# Editing a nanobody against a Marinobacter DUF2384 protein

The target is a DUF2384 domain-containing protein from Marinobacter, possibly just one domain of it. The site is largely helical, with some loop residues, and mixes hydrophobic and charged side chains.

Target sequence: MSNEKPEHSDPGAIQGHIALKGFFGICSEWDCSEEEIRLLLGGVSKRTLDDYLKLPHLMLSPEMLERISYILGIYKSLRAMYPNDERASRRMRLSTSEPPFSGLSAIEFMTSGSIQHLKQTRRYFESKKVSA

Starting nanobody: QVQLQESGGGLVQAGGSLRLSCAVSGSISSIDQMDWYRQAPGKQRELVASLLKRGLAVYADSVKGRFTITRDNAKNTVYLQMNSLKPEDTAVYYCHAQKFLIGSPEPAIDYWGQGTQVTVSS

Here is the predicted structure of the unmutated complex.
Amino acid sequence: MSNEKPEHSDPGAIQGHIALKGFFGICSEWDCSEEEIRLLLGGVSKRTLDDYLKLPHLMLSPEMLERISYILGIYKSLRAMYPNDERASRRMRLSTSEPPFSGLSAIEFMTSGSIQHLKQTRRYFESKKVSA
Amino acid sequence: QVQLQESGGGLVQAGGSLRLSCAVSGSISSIDQMDWYRQAPGKQRELVASLLKRGLAVYADSVKGRFTITRDNAKNTVYLQMNSLKPEDTAVYYCHAQKFLIGSPEPAIDYWGQGTQVTVSS
Repeated sequence: MSNEKPEHSDPGAIQGHIALKGFFGICSEWDCSEEEIRLLLGGVSKRTLDDYLKLPHLMLSPEMLERISYILGIYKSLRAMYPNDERASRRMRLSTSEPPFSGLSAIEFMTSGSIQHLKQTRRYFESKKVSA
Repeated sequence: QVQLQESGGGLVQAGGSLRLSCAVSGSISSIDQMDWYRQAPGKQRELVASLLKRGLAVYADSVKGRFTITRDNAKNTVYLQMNSLKPEDTAVYYCHAQKFLIGSPEPAIDYWGQGTQVTVSS
């Protein structure tokens, strides 16, 4: 069988690679710094981030896949709300008084390191997409 | 349409330095990641260095501390500074670029240059 290597042949490894490239694409559109990228992934080390960029097929933990899923959901809501990357990126960096941000920008709130902050941010933008 | 053109290759003594350039036609700002690969005769193409749009750089272990990848957005150019060159660095060096695709079963669109020869004599 051509898929004998666990990482290469595993559907989870293929999904991890797709998820990571999507995540990095979002970070590019949001103009995220290296520190912001690492914090969005839960504060991963420089070495771990390097591995994610170097290795074409990686198994991601369920928690990591969940983090990326929230970020993709936020991205999709922003695409529905704004006509271009610049406006969406600006919104993510705009200080927002409403809960859960309470004066922080969405980027600042999400980079606090808690996966719950990603979930709350996704919920916030999902609700704004519907009411908009 | 993105096109990549490498330059700066040549013959150099072991211990010497070269700087490769990769000119990007079109807007480099649309590209998410720029890479250098190399391929020696009879060997598989291998990653040398990668650079994300915001400056995160990664290197193959064999070139760490000797090679530096940089990007000049104003000139639409990516560079590979190669110091302390060794005969085993002899290869054709390829510029590579990716545009990441979000929410797609295909992770990226790939663009390749034609390559530039680097030969390191002992």

Numbering runs sequentially along each chain, not by an antibody scheme. Structures and outcomes alike come from computer prediction, not from experiment. Each round edits the working design, the best nanobody so far, and is compared with it.

## Round 1: Phe100Gln

The binder's Phe100, in CDR3, rests against target Lys21, Phe24 and Gly25. With glutamine there, computed binding goes down. No reliable pose emerges, probably because a flexible amide cannot replace a flat, hydrophobic ring on this helix.

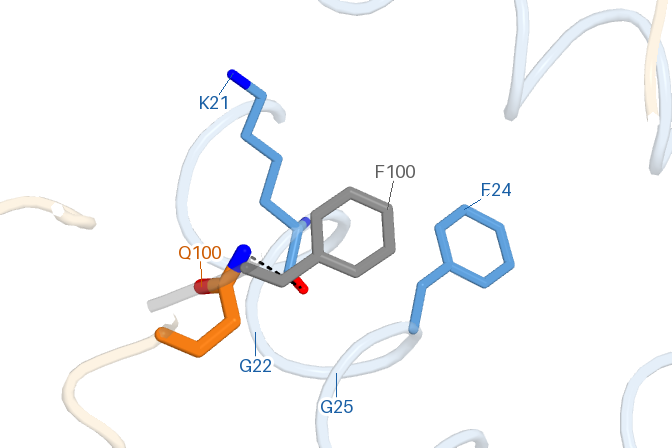
Phe100Gln near target Lys21, Gly22, Phe24 and Gly25, with the old side chain gray, the new one orange and the target's residues blue. In every panel, a dashed line is a polar contact in that particular model; the text goes by what most predictions agree on, which may be fewer bonds.

## Round 2: Leu52Met, Phe100Met and Ile102Met

Methionine replaces three binder residues. Leu52 in CDR2 touches target Leu53, Phe100 covers the patch just described, and Ile102 in CDR3 meets target Gly22, Gly25, Ile26 and Tyr75.

The variant underperforms in silico, and its placement is uncertain. Methionine is also hydrophobic, so shape may matter, though no single edit can be blamed.

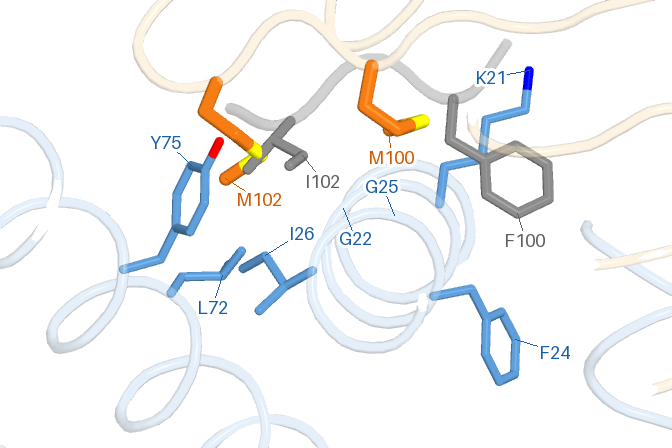
Ile102Met and Phe100Met beside target Lys21, Phe24, Gly25, Ile26 and Tyr75.

## Round 3: Gln33Trp

The binder's Gln33, in CDR1, only grazes target Lys21 and Leu53. Tryptophan lowers computed binding and leaves no dependable pose. A light contact need not mean spare room, and the indole may be too bulky.

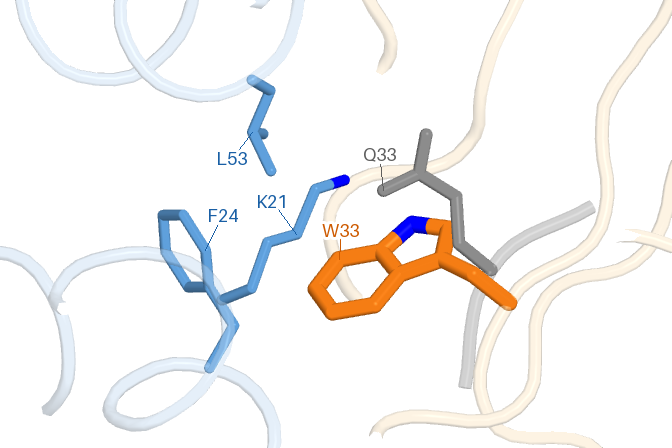
Gln33Trp laid onto the earlier design's pose, with target Lys21, Phe24 and Leu53.

## Round 4: Gln33Tyr

The same glutamine, at the edge of target Lys21 and Leu53, becomes tyrosine. This variant underperforms in silico, again without a settled pose. Both results suggest that the position suits a slim polar side chain better than a large ring.

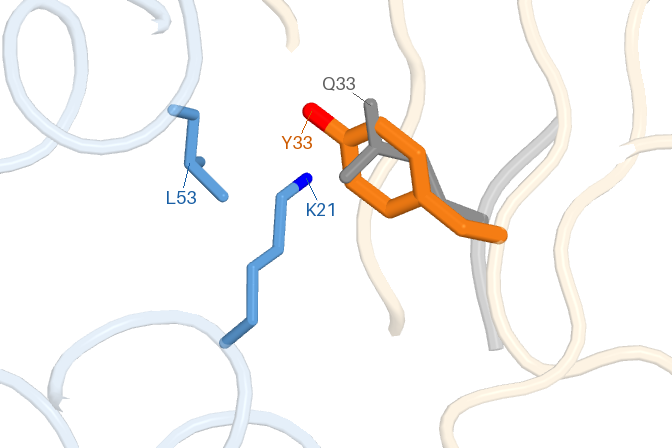
Gln33Tyr laid onto the earlier design's pose, with target Lys21 and Leu53.

## Round 5: Leu101Ser

Serine replaces the binder's Leu101, a CDR3 residue that brushes target Gly22. Computed binding drops, and the complex cannot be modelled with confidence. So faint a contact does not explain this; leucine may help shape the loop.

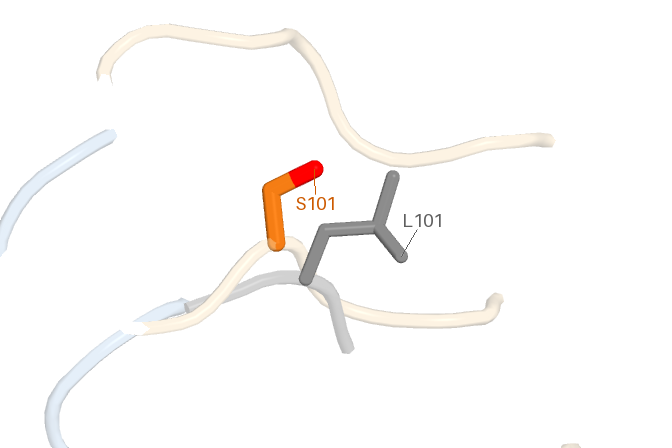
Leu101Ser, with no target residue close enough to be drawn.

## Round 6: Pro105Glu

The binder's Pro105, further along CDR3, makes glancing contact with target Ile18. The glutamate variant outperforms in silico and becomes the working design. Its contact with Ile18 is just as faint, leaving the gain unexplained.

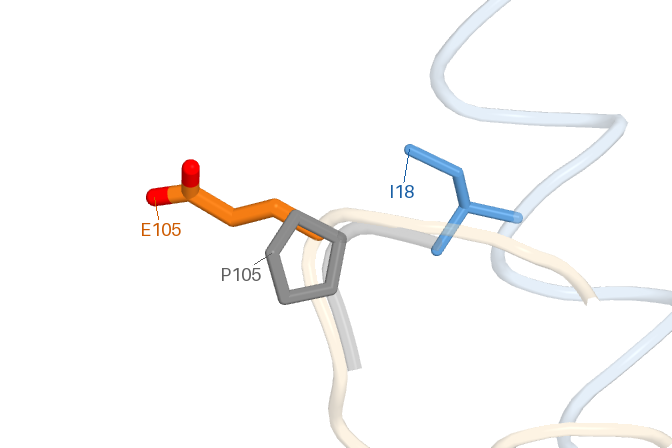
Pro105Glu beside target Ile18.

## Round 7: Asp32Asn, Arg54Ser and Ile102Val

In the working design, CDR1's Asp32 lightly touches target Ser28. CDR2's Arg54 forms a salt bridge with target Asp31 and hydrogen-bonds to its backbone. Ile102 still lies against target Gly22, Gly25, Ile26 and Tyr75.

Computed binding falls sharply, and no trustworthy pose remains. Serine cannot form the salt bridge, valine has less reach and asparagine drops a charge; any of these could contribute.

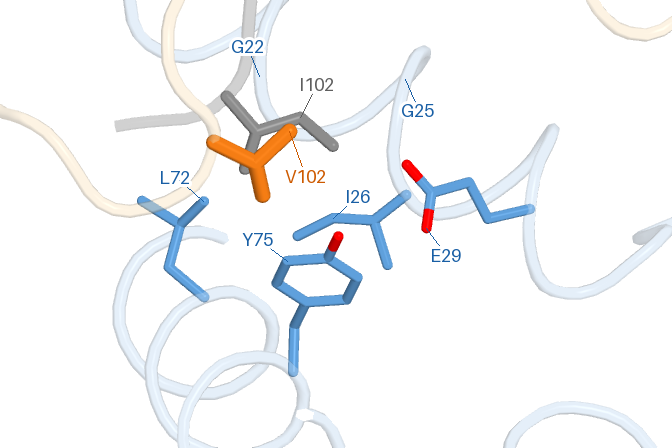
Ile102Val with target Gly22, Gly25, Ile26, Glu29, Leu72 and Tyr75.

## Round 8: Pro107Ser

The binder's Pro107, in CDR3, sits against target His17, Ile18 and Lys21. With serine, the design underperforms in silico. Contact with Ile18 and Lys21 survives while His17 is lost, though that loss need not be the cause.

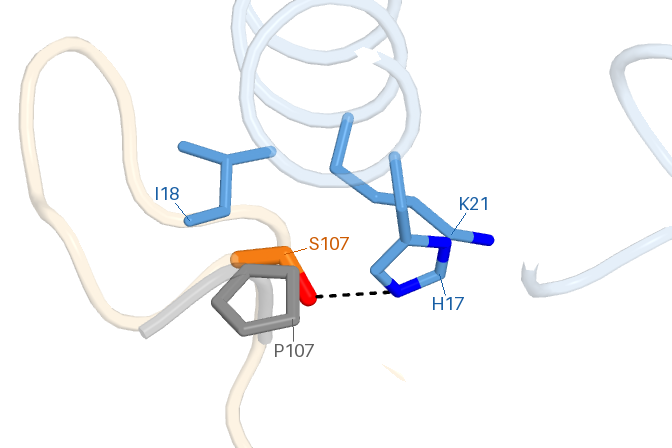
Pro107Ser with target His17, Ile18 and Lys21.

## Round 9: Phe100Tyr

This edit adds a hydroxyl to the binder's ring over target Lys21, Phe24 and Gly25. Computed binding goes down and the pose becomes uncertain. Taken with the glutamine result, this suggests a snug site that prefers a wholly nonpolar ring.

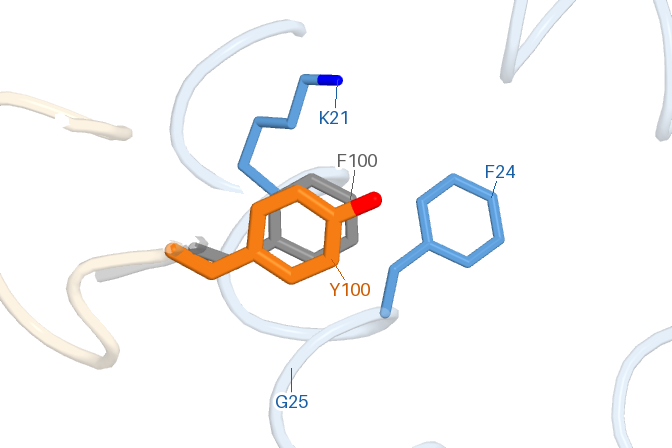
Phe100Tyr with target Lys21, Phe24 and Gly25.

## Round 10: Pro107Gly

Glycine removes the binder's proline ring from target His17, Ile18 and Lys21. Computed binding is essentially unchanged, so the working design keeps proline.

Glycine only skims Ile18 and Lys21, so the ring's contacts appear dispensable. Serine retained more contact yet fared worse, perhaps because its hydroxyl sits poorly beside Ile18.

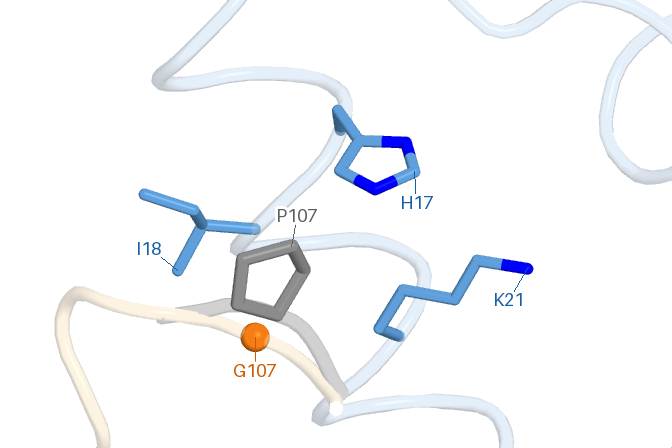
Pro107Gly with target His17, Ile18 and Lys21.

## Round 11: Phe100Gln, Leu101Val and Ile102Phe

Three consecutive CDR3 residues change. Phe100 covers target Lys21, Phe24 and Gly25, Leu101 now has no consistent partner, and Ile102 meets target Gly22, Gly25, Ile26 and Tyr75.

The variant underperforms by a wide margin in silico, with no credible pose. Phe100Gln was already unfavorable alone. A ring at 102 might also crowd the helix, but this combination cannot show that.

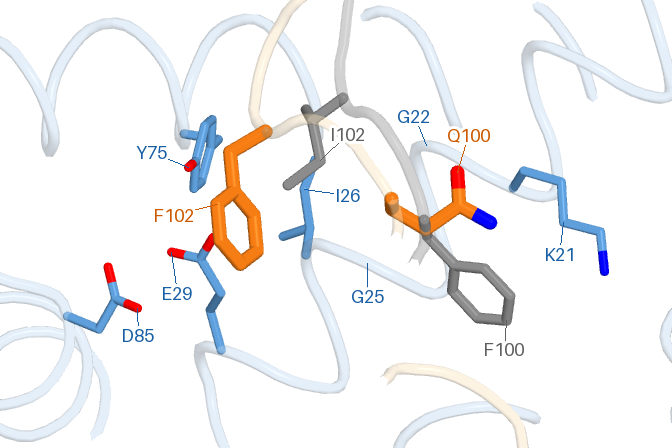
Ile102Phe and Phe100Gln laid onto the earlier design's pose, with target residues including Lys21, Gly25, Ile26 and Tyr75.

## Round 12: Leu52Tyr

Tyrosine replaces the binder's Leu52, whose only partner is target Leu53. Computed binding rises sharply, and the edit enters the working design.

Tyr52 keeps that contact, reaches target Phe24, Ser28 and Ile37, and hydrogen-bonds to the backbone of Phe24 and Ser28. The binder's neighboring Lys53 also settles against target Ser28. The ring probably fills hydrophobic space that leucine left open, while its hydroxyl finds polar partners.

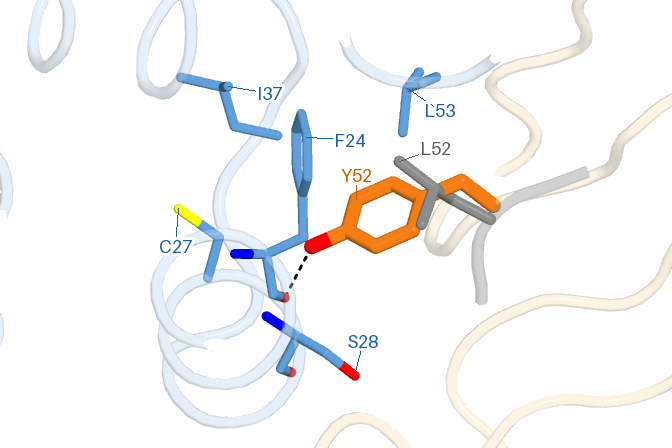
Leu52Tyr among target Phe24, Cys27, Ser28, Ile37 and Leu53.

## Round 13: Asp32Ser

The binder's Asp32 now lies against target Ser28 and hydrogen-bonds to it. Serine brings a large fall in computed binding, and the nanobody has no clear placement. The shorter, neutral side chain may be unable to preserve the carboxylate's bond.

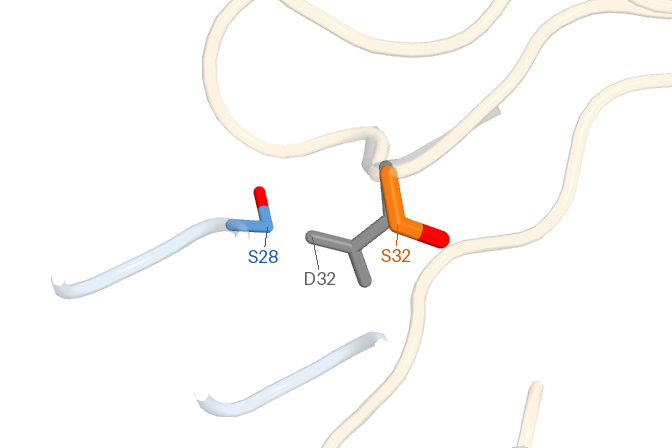
Asp32Ser laid onto the earlier design's pose, with target Ser28.

## Round 14: Leu56Ile, Pro107Ala and Ala108Ser

CDR2's Leu56 contacts target Glu34, Leu49 and Leu53. In CDR3, Pro107 currently meets target His17 and Lys21, while Ala108 has no regular partner. Together the edits outperform in silico, and all three are carried forward.

Ile56 retains only target Glu34, Ala107 touches target Ile18 and Lys21, and Ser108 leans on Lys21 and hydrogen-bonds to it. Elsewhere, the binder's Val58 loses contact with target Lys54, and the binder's Arg54 is no longer near the like-charged target Arg93. The new bond and reduced repulsion could both help, but no edit's contribution is isolated.

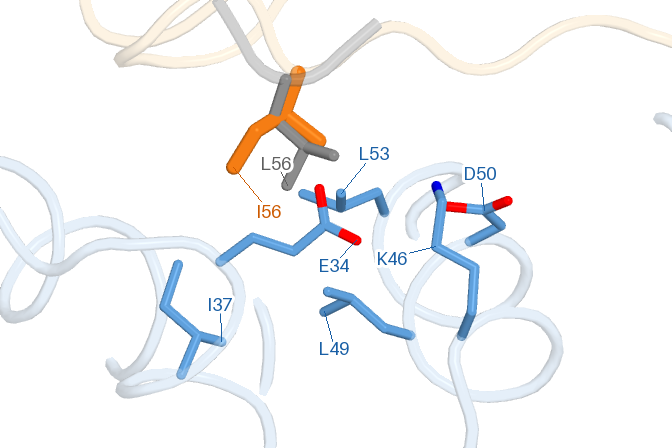
Leu56Ile with target Glu34, Ile37, Lys46, Leu49, Asp50 and Leu53.

## Round 15: Glu105Pro

The binder's Glu105, just grazing target Ile18, reverts to proline. Computed binding holds about level, and the working design keeps glutamate. Proline makes the same faint contact, so glutamate's earlier advantage may have been marginal or dependent on the surrounding sequence.

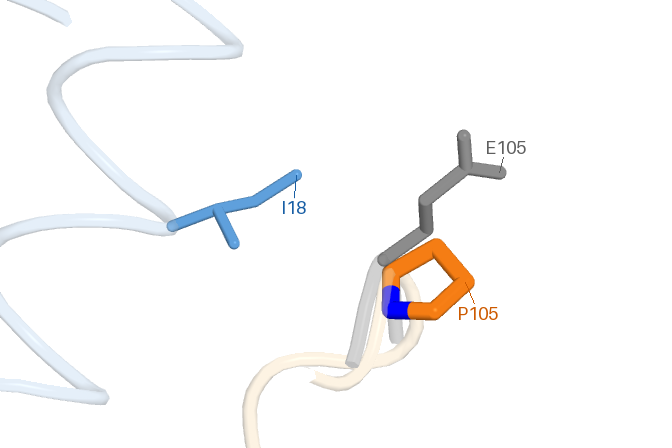
Glu105Pro beside target Ile18.

## Round 16: Tyr59Arg

The binder's Tyr59, in CDR2, makes a backbone hydrogen bond with target Lys54. Arginine performs about equally in silico and is not adopted. The bond persists, probably because it does not depend on the side chain at 59.

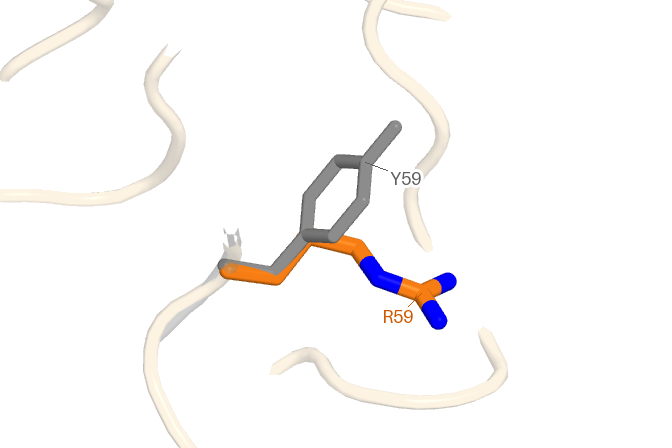
Tyr59Arg, with no target residue close enough to be drawn.

## The final design

The best design overall comes from round 14 and carries Leu52Tyr, Leu56Ile, Pro105Glu, Pro107Ala and Ala108Ser. It far outperforms the starting nanobody in silico, and its interface is predicted with confidence.

Final sequence: QVQLQESGGGLVQAGGSLRLSCAVSGSISSIDQMDWYRQAPGKQRELVASLYKRGIAVYADSVKGRFTITRDNAKNTVYLQMNSLKPEDTAVYYCHAQKFLIGSEEASIDYWGQGTQVTVSS

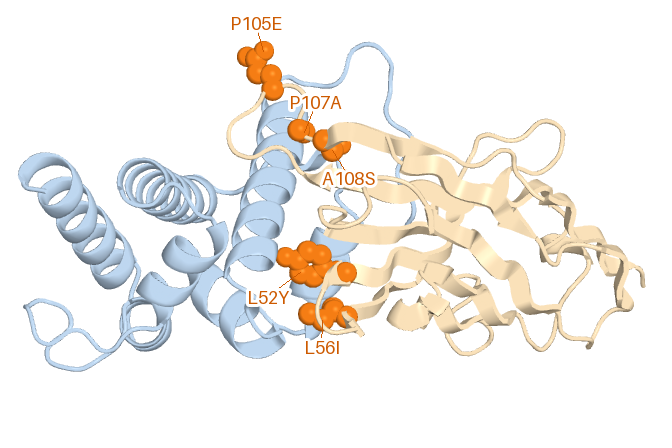
The final complex, with the target pale blue, the binder pale orange and side chains that differ from the start as orange spheres.

## What this target wants from a binder

The predictions favor hydrophobic cover along the target helix spanning Lys21 to Ser28. The clearest gain is binder Tyr52, which lies against target Phe24 and Leu53 and hydrogen-bonds to the helix backbone. Position 100 favors phenylalanine over target Lys21, Phe24 and Gly25. Ile102, against target Gly25, Ile26 and Tyr75, looks worth keeping, although it was only changed alongside other residues.

Around this core, the modelled interface pairs binder Asp32 with target Ser28, binder Arg54 with target Asp31, and binder Gln98 and Ser108 with target Lys21. Of these polar residues, only Asp32 was tested alone. Positions 59 and 105 appear more tolerant, and 107 can do without proline.

The predictions argue against large aromatics at 33, glutamine or tyrosine at 100, and serine at 32, 101 or 107.